Designing a minibinder against an ImmA/IrrE family metallo-endopeptidase

The target was an ImmA/IrrE family metallo-endopeptidase from Eubacteriales.

Target sequence: MDTLRIQQEILDVFETNSIYSFPIDCFSLLRKYGYECLKYSDQNTEKRATCLQVSDDAFRLKNKIYYNDTLQNCRIRFTLMHELGHHVLNHTGDSQQNEADANYFASNILAPRIAIHYSECKNANDVSHIFSMSFSAAEIAFNDYRRWRRYIAYHKMSVLDKDMYRHFFNRNANRFVWHLEQCWDCGREIYNQPGKEICSICSARSGLTFASDSEYSDRLSVDARVLGYITKF

Starting binder sequence: SRRERRELEERIYEAKFFVFHLLRRLRRKLERGSSSKSIKRLERRIKRFLNILKRKIEALKKRGGDVGDIQKRYKRQQKKFEEFQQ

Nothing was measured in the laboratory; all structures and effects on binding were predicted by a model.

Trial 1. For the binder carrying Glu31Thr, predicted association with the target was favored over the starting design. Glu31, in binder helix 1, had only grazed target Asn73, whereas Thr31 formed a backbone hydrogen bond with it. That bond may have helped, although binder Arg25 lost its salt bridge to target Asp223. This variant became the working design.

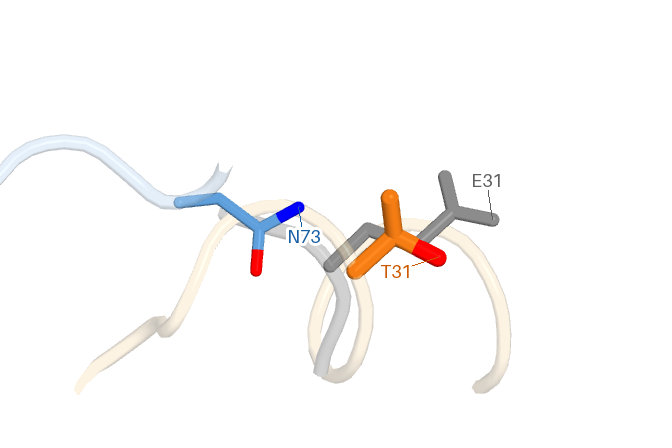
Glu31Thr beside target Asn73, with the old side chain in gray, the new one in orange and target residues in blue. Only one of the repeated predictions is pictured each time, with dashes for its possible hydrogen bonds; the text follows the consensus of the predictions, so the two can differ.

Trial 2. Predicted affinity for Lys16Arg + Gln78Ala was severely compromised, and the pair was dropped. Lys16, in helix 1, had formed a salt bridge with target Asp185, while Gln78, in helix 3, had no lasting contact. The variant could not be placed reliably on the target. Arginine keeps the charge but has a broader tip that might fit poorly, though neither mutation was tested alone.

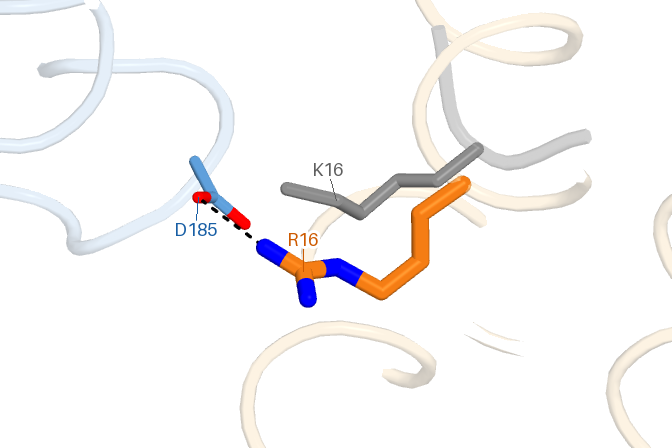
Lys16Arg and target Asp185.

Trial 3. The computed consequence of Arg11Ile + Phe18Val + Phe20Asn + Arg76Lys was greatly weakened binding. In helix 1, Arg11 had rested against target Tyr229 and Phe233, Phe18 against Leu220, and Phe20 against Trp184, Ile198 and Phe210. Arg76, in helix 3, had lain along target residues 184 to 187. No dependable binding arrangement emerged. Removing two aromatic rings plausibly cost hydrophobic contact, but the blame could not be divided, and all four mutations were discarded.

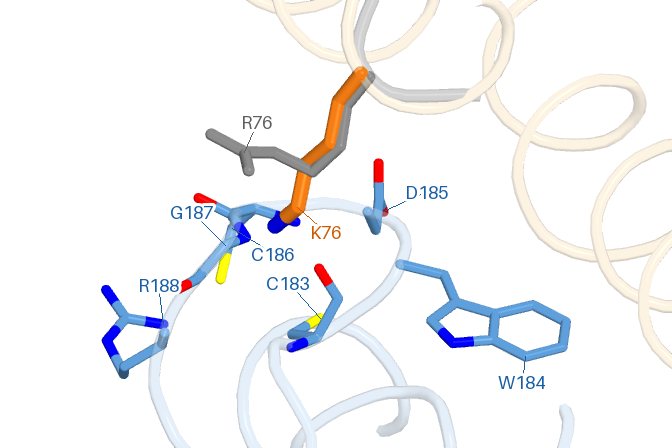
Arg76Lys overlaid on the earlier design's pose, beside target Cys183 through Arg188.

Trial 4. Versus the working design, Arg73Glu was predicted to bind far worse and was rejected. Binder Arg73, in helix 3, had formed a salt bridge with target Asp185, despite sitting near the positive target Arg205. The variant had no well-defined placement. Reversing the charge probably turned attraction to Asp185 into repulsion, outweighing any relief near Arg205.

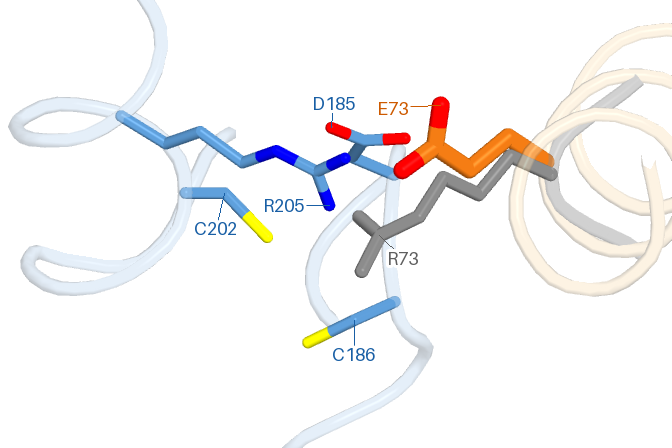
Arg73Glu overlaid on the earlier design's pose, with target Asp185, Cys186, Cys202 and Arg205.

Trial 5. When introduced into this binder, Arg27Tyr + Arg28His impaired modelled binding. These helix 1 arginines had formed salt bridges with target Glu197 and Asp213, respectively, and Arg27 had also leaned on Trp184. Tyr27 merely brushed Trp184, and His28 held no contact. Losing both charge pairs likely outweighed a new contact between binder Arg24 and target Tyr216. The working design stood.

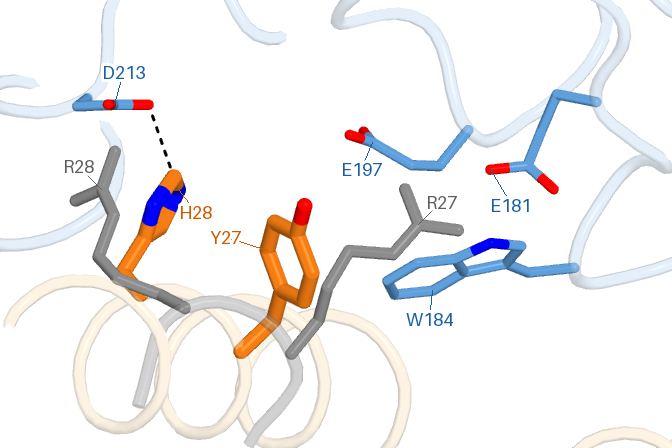
Arg27Tyr + Arg28His with target Glu181, Trp184, Glu197 and Asp213.

Trial 6. With Phe20Tyr + Ile52Val, predicted association was disfavored relative to the working design, so neither was kept. Tyr20 still met target Trp184 and Ile198, and added a hydrogen bond to Glu197, but lost Phe210. In helix 2, Val52 contacted target Ile230, where Ile52 had skimmed Thr231. A hydroxyl may be costly in the largely hydrophobic site around position 20, although the smaller valine could also have contributed.

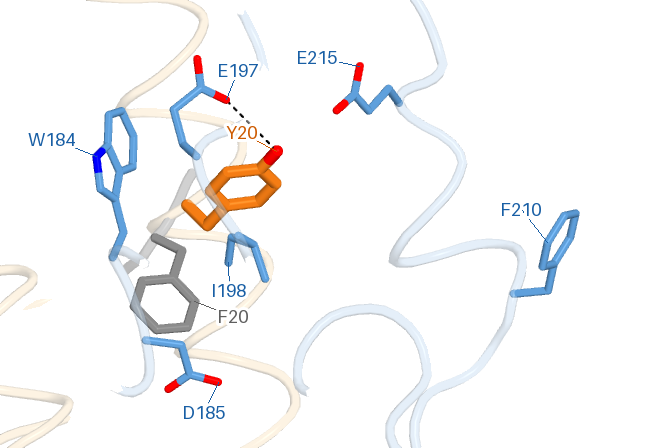
Phe20Tyr with target Trp184, Glu197, Ile198 and Phe210 among its neighbors.

Trial 7. Modelled affinity for Thr31Gln + Lys56Phe was improved, and both entered the working design. The binder shifted on the target. In helix 2, Lys56 had touched target Phe233, whereas Phe56 settled against Leu227, a suitably nonpolar partner. Gln31 gave up the backbone hydrogen bond to target Asn73. Binder Lys16 and Phe18 gained packing against target Asp185 and Tyr216, while binder Arg11 left Phe233. The new ring was a plausible contributor, but was not tested alone.

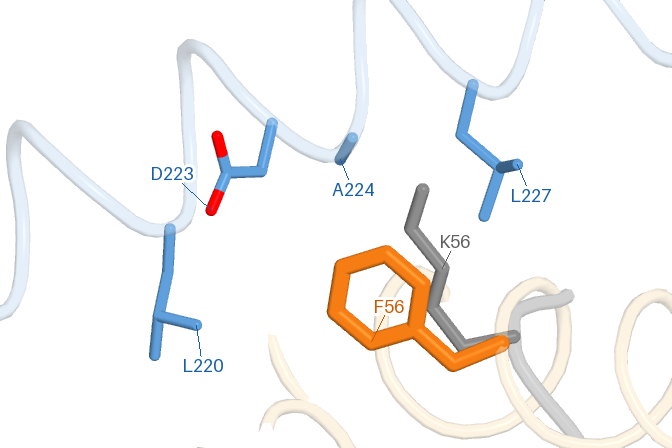
Lys56Phe, with the old binder overlaid on the new pose, near target Leu220, Asp223, Ala224 and Leu227.

Trial 8. The predicted consequence of Arg27Lys was strengthened binding, and it was carried forward. Like arginine, lysine lay against target Trp184 and formed a salt bridge with Glu197, though it no longer packed against that glutamate. Binder Tyr13 gained contact with target Ser206, including a hydrogen bond to its backbone. The slimmer side chain may have let helix 1 settle while preserving the charge pair.

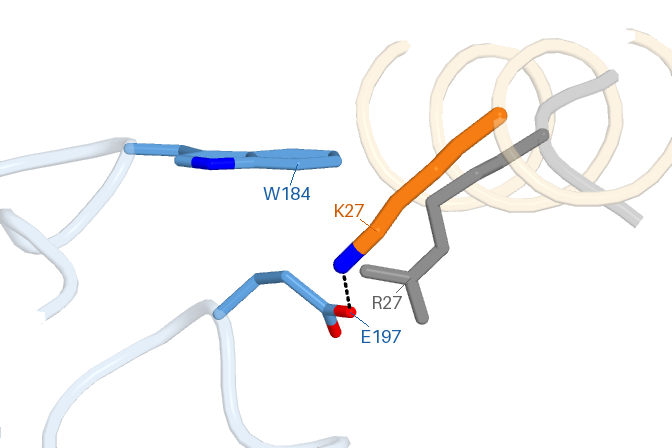
Arg27Lys with target Trp184 and Glu197.

Trial 9. Compared with the working design, Phe20Met was expected to bind worse and was set aside. Methionine reached the same target residues, Trp184, Asp185 and Ile198, but binder Phe18 lost contact with target Leu220, and binder Arg76 with Asp185. A rigid, flat ring probably supported this site better than a flexible chain.

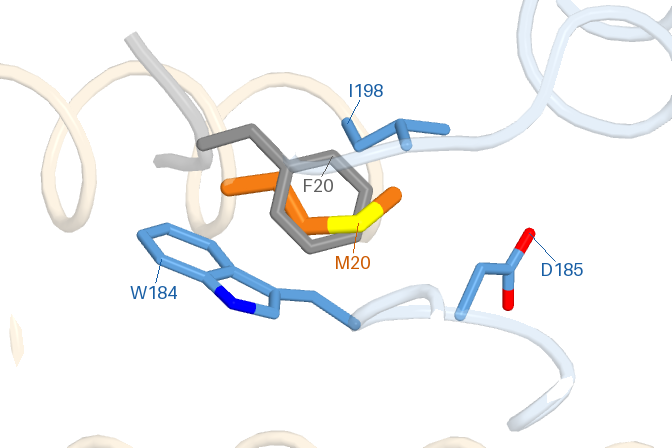
Phe20Met with target Trp184, Asp185 and Ile198.

Trial 10. Introducing Glu14Gln + Phe18Leu + Phe56Met + Phe84Arg sharply impaired predicted binding, and the set was abandoned. Glu14, in helix 1, had touched target Leu208 and lain near the similarly charged Asp223. Phe18 had contacted target Tyr216, Ser217 and Leu220, Phe56 had met Ala224, and Phe84, in helix 3, had rested on Trp184. The model found no convincing complex. Losing three rings together perhaps overwhelmed any benefit of neutralizing Glu14.

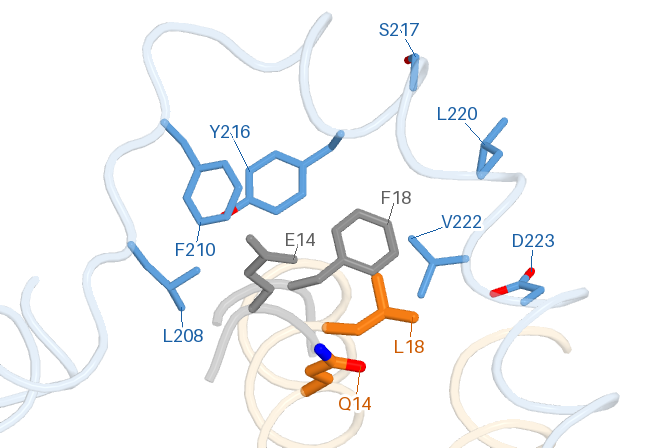
Phe18Leu and Glu14Gln near target Leu208, Tyr216, Ser217, Leu220 and Asp223.

Trial 11. For the binder carrying Phe18Met + Arg73Tyr, computed association was disfavored, leaving the working design unchanged. The binder moved, and position 18 exchanged target Tyr216, Ser217 and Leu220 for Arg219 and Val222. Tyr73 touched target Trp184 and Asp185 but could not replace arginine's salt bridge, one likely cost. Binder Tyr13 also lost its backbone hydrogen bonds to target Arg205 and Ser206, while binder Glu14 gained a salt bridge to Arg225.

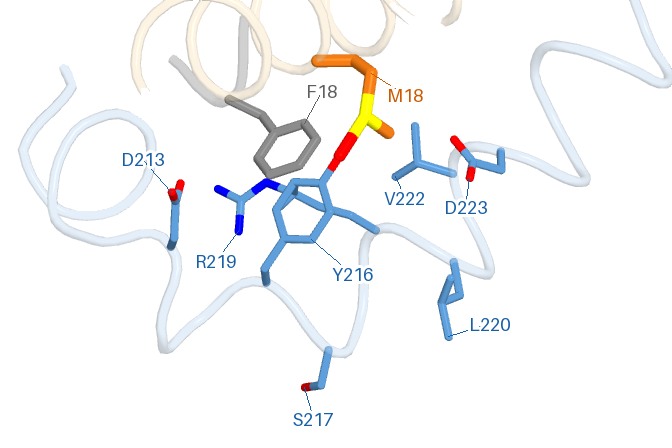
Phe18Met near target Tyr216, Ser217, Arg219, Leu220 and Val222.

Trial 12. Predicted affinity for Arg11Ala + Ala15Thr + His21Trp + Gln77Ile was improved, and all four joined the working design. Helix 1 took up a new position. Residue 11 moved from target Leu227 to Tyr229, and residue 15 from grazing Leu220 to packing against Val226. Trp21 lay against target Arg219, replacing histidine's contacts with Phe210 and Asp213. Position 77, in helix 3, stayed at the fringe of Trp184. Binder Glu4 and Glu7 now reached target Phe233, although binder Tyr13 left Ser206. Smaller Ala11 may have allowed a closer approach, but no single mutation could be credited.

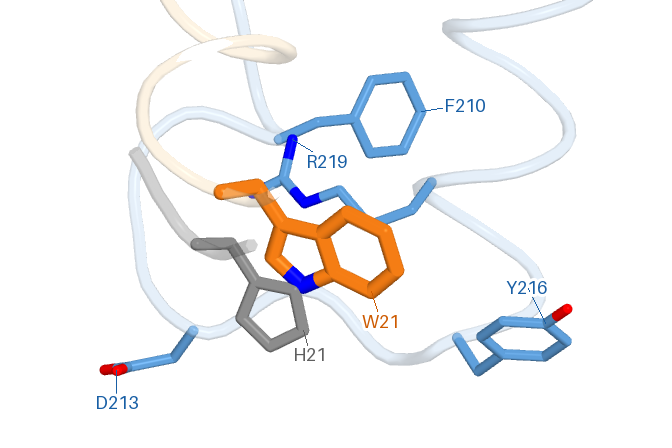
His21Trp with target Phe210, Asp213, Tyr216 and Arg219.

Trial 13. The modelled consequence of Trp21Gln was preserved binding. Glutamine contacted target Phe210 instead of Arg219, suggesting that the large indole ring was not essential to the preceding gain. With no clear advantage to changing, Trp21 stayed.

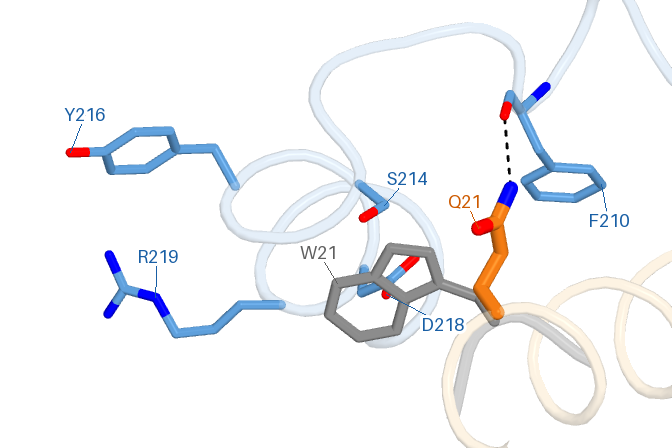
Trp21Gln near target Phe210, Tyr216 and Arg219.

Trial 14. Against the working design, Glu10Asn + Lys16Arg + Trp21Val + Lys80Tyr was predicted to bind much worse and was rejected. Glu10, in helix 1, and Lys80, in helix 3, had formed salt bridges with target Arg205 and Glu181, respectively. Both bridges disappeared, with Asn10 only brushing Tyr229 and Tyr80 remaining on Trp184. Arg16 kept the bridge to target Asp185 but lost the packing, and Val21 met Tyr216 instead of Arg219. The missing charge pairs offered a likely, though unisolated, explanation.

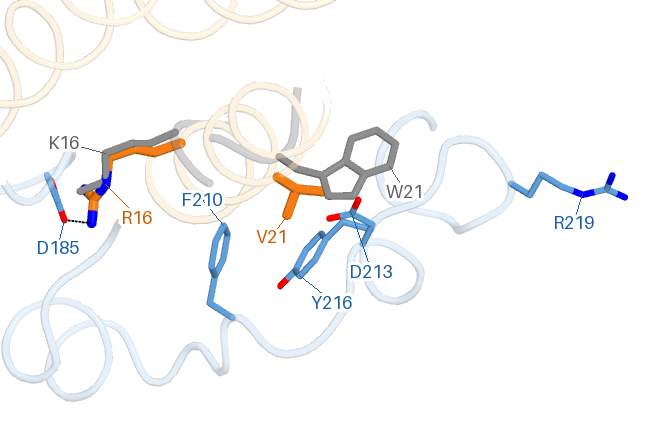
Trp21Val and Lys16Arg with target Asp185, Phe210, Tyr216 and Arg219.

Trial 15. In this binder, Leu23Val had essentially no effect on predicted binding. Both side chains, in helix 1, rested against target Trp184, so a smaller hydrophobic residue apparently sufficed. Leu23 was retained.

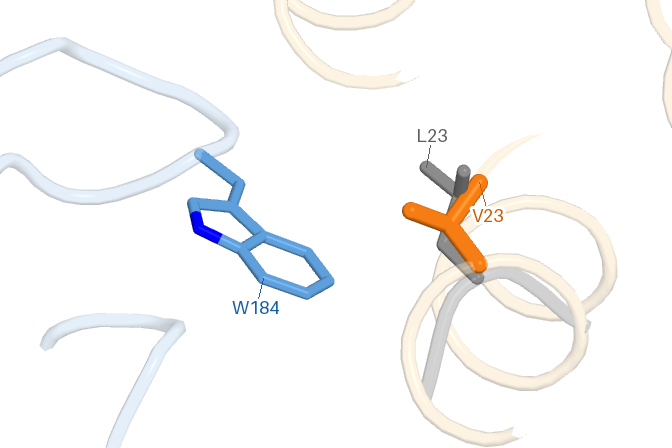
Leu23Val against target Trp184.

Trial 16. With Phe18Tyr, computed association was on par with the working design. The ring kept its contacts with target Arg219, Val222 and Asp223, and tyrosine added a hydrogen bond to Asp223. That bond may only have repaid the cost of taking the hydroxyl out of water. Phe18 remained.

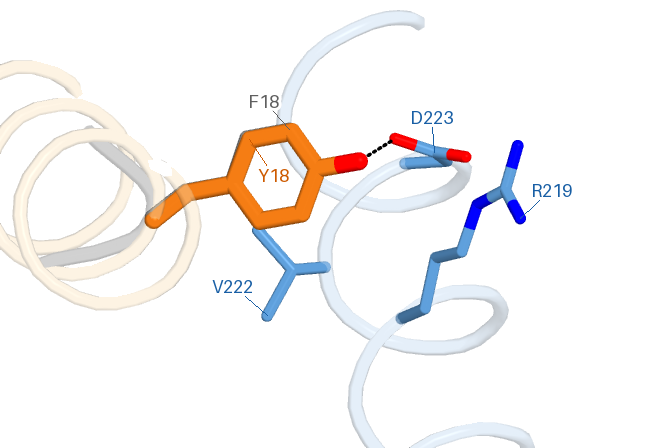
Phe18Tyr with target Arg219, Val222 and Asp223.

Trial 17. Expected affinity for Arg73Asn was compromised, and the mutation was not adopted. Asparagine touched target Asp185 and hydrogen-bonded to its backbone, but lost the salt bridge and the contact with Cys186. Binder Lys16 also stopped packing against Asp185. Together with the glutamate and tyrosine variants, this suggested a preference for a long, positive side chain here.

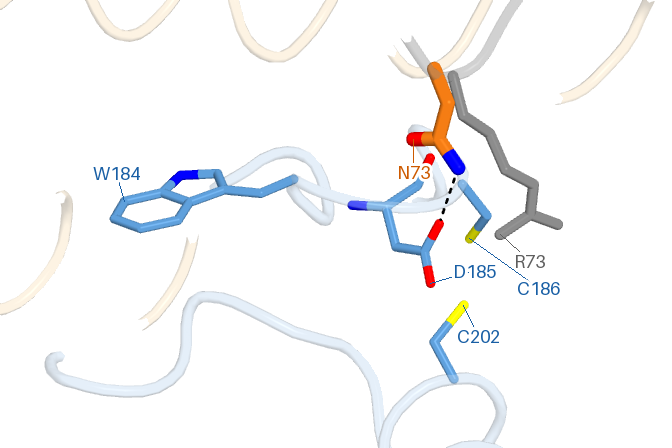
Arg73Asn with target Trp184, Asp185, Cys186 and Cys202.

The best design overall came from trial 12. It differed from the start by Arg11Ala + Ala15Thr + His21Trp + Arg27Lys + Glu31Gln + Lys56Phe + Gln77Ile, and was predicted to bind far better, with a confidently modelled interface.

Final binder sequence: SRRERRELEEAIYETKFFVFWLLRRLKRKLQRGSSSKSIKRLERRIKRFLNILKRFIEALKKRGGDVGDIQKRYKRIQKKFEEFQQ

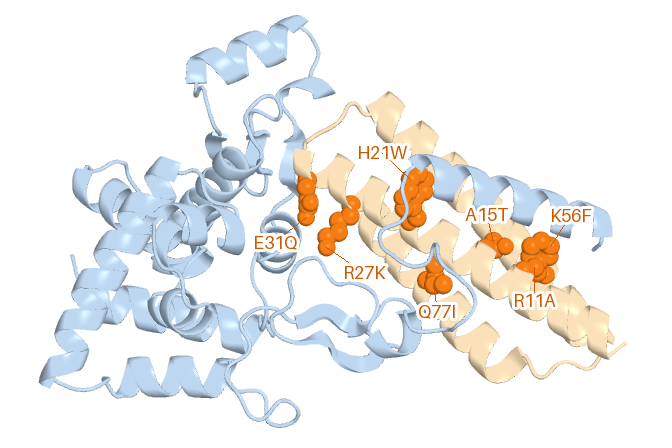
The final complex, with the target in pale blue, the binder in pale orange and side chains that differ from the start as orange spheres.

Taken together, the predictions favored a binder that surrounded target Trp184 with hydrophobic side chains and met the nearby acids with positive charges. Binder Phe20, Leu23 and Phe84 covered the tryptophan, with Arg76 running along its loop. Lys16 and Arg73 paired with target Asp185, Arg24 and Lys27 with Glu197, and Lys80 with Glu181. Single mutations gave the clearest preferences: phenylalanine over methionine at 20, lysine over arginine at 27, and arginine over asparagine or glutamate at 73.

Along the target's C-terminal stretch, the predictions favored an aromatic ring at binder position 18, small residues at 11 and 15 facing Tyr229 and Val226, and Phe56 against Tyr229, Ile230 and Phe233. Binder Glu10 and Glu14 complemented target Arg205 and Arg225. Most of this evidence came from combined mutations and was less certain. Position 21 tolerated glutamine, 23 valine and 18 tyrosine. The changes to avoid, as modelled, were placing a negative charge beside target Asp185, trading salt bridges for neutral contacts, and removing several interface rings at once.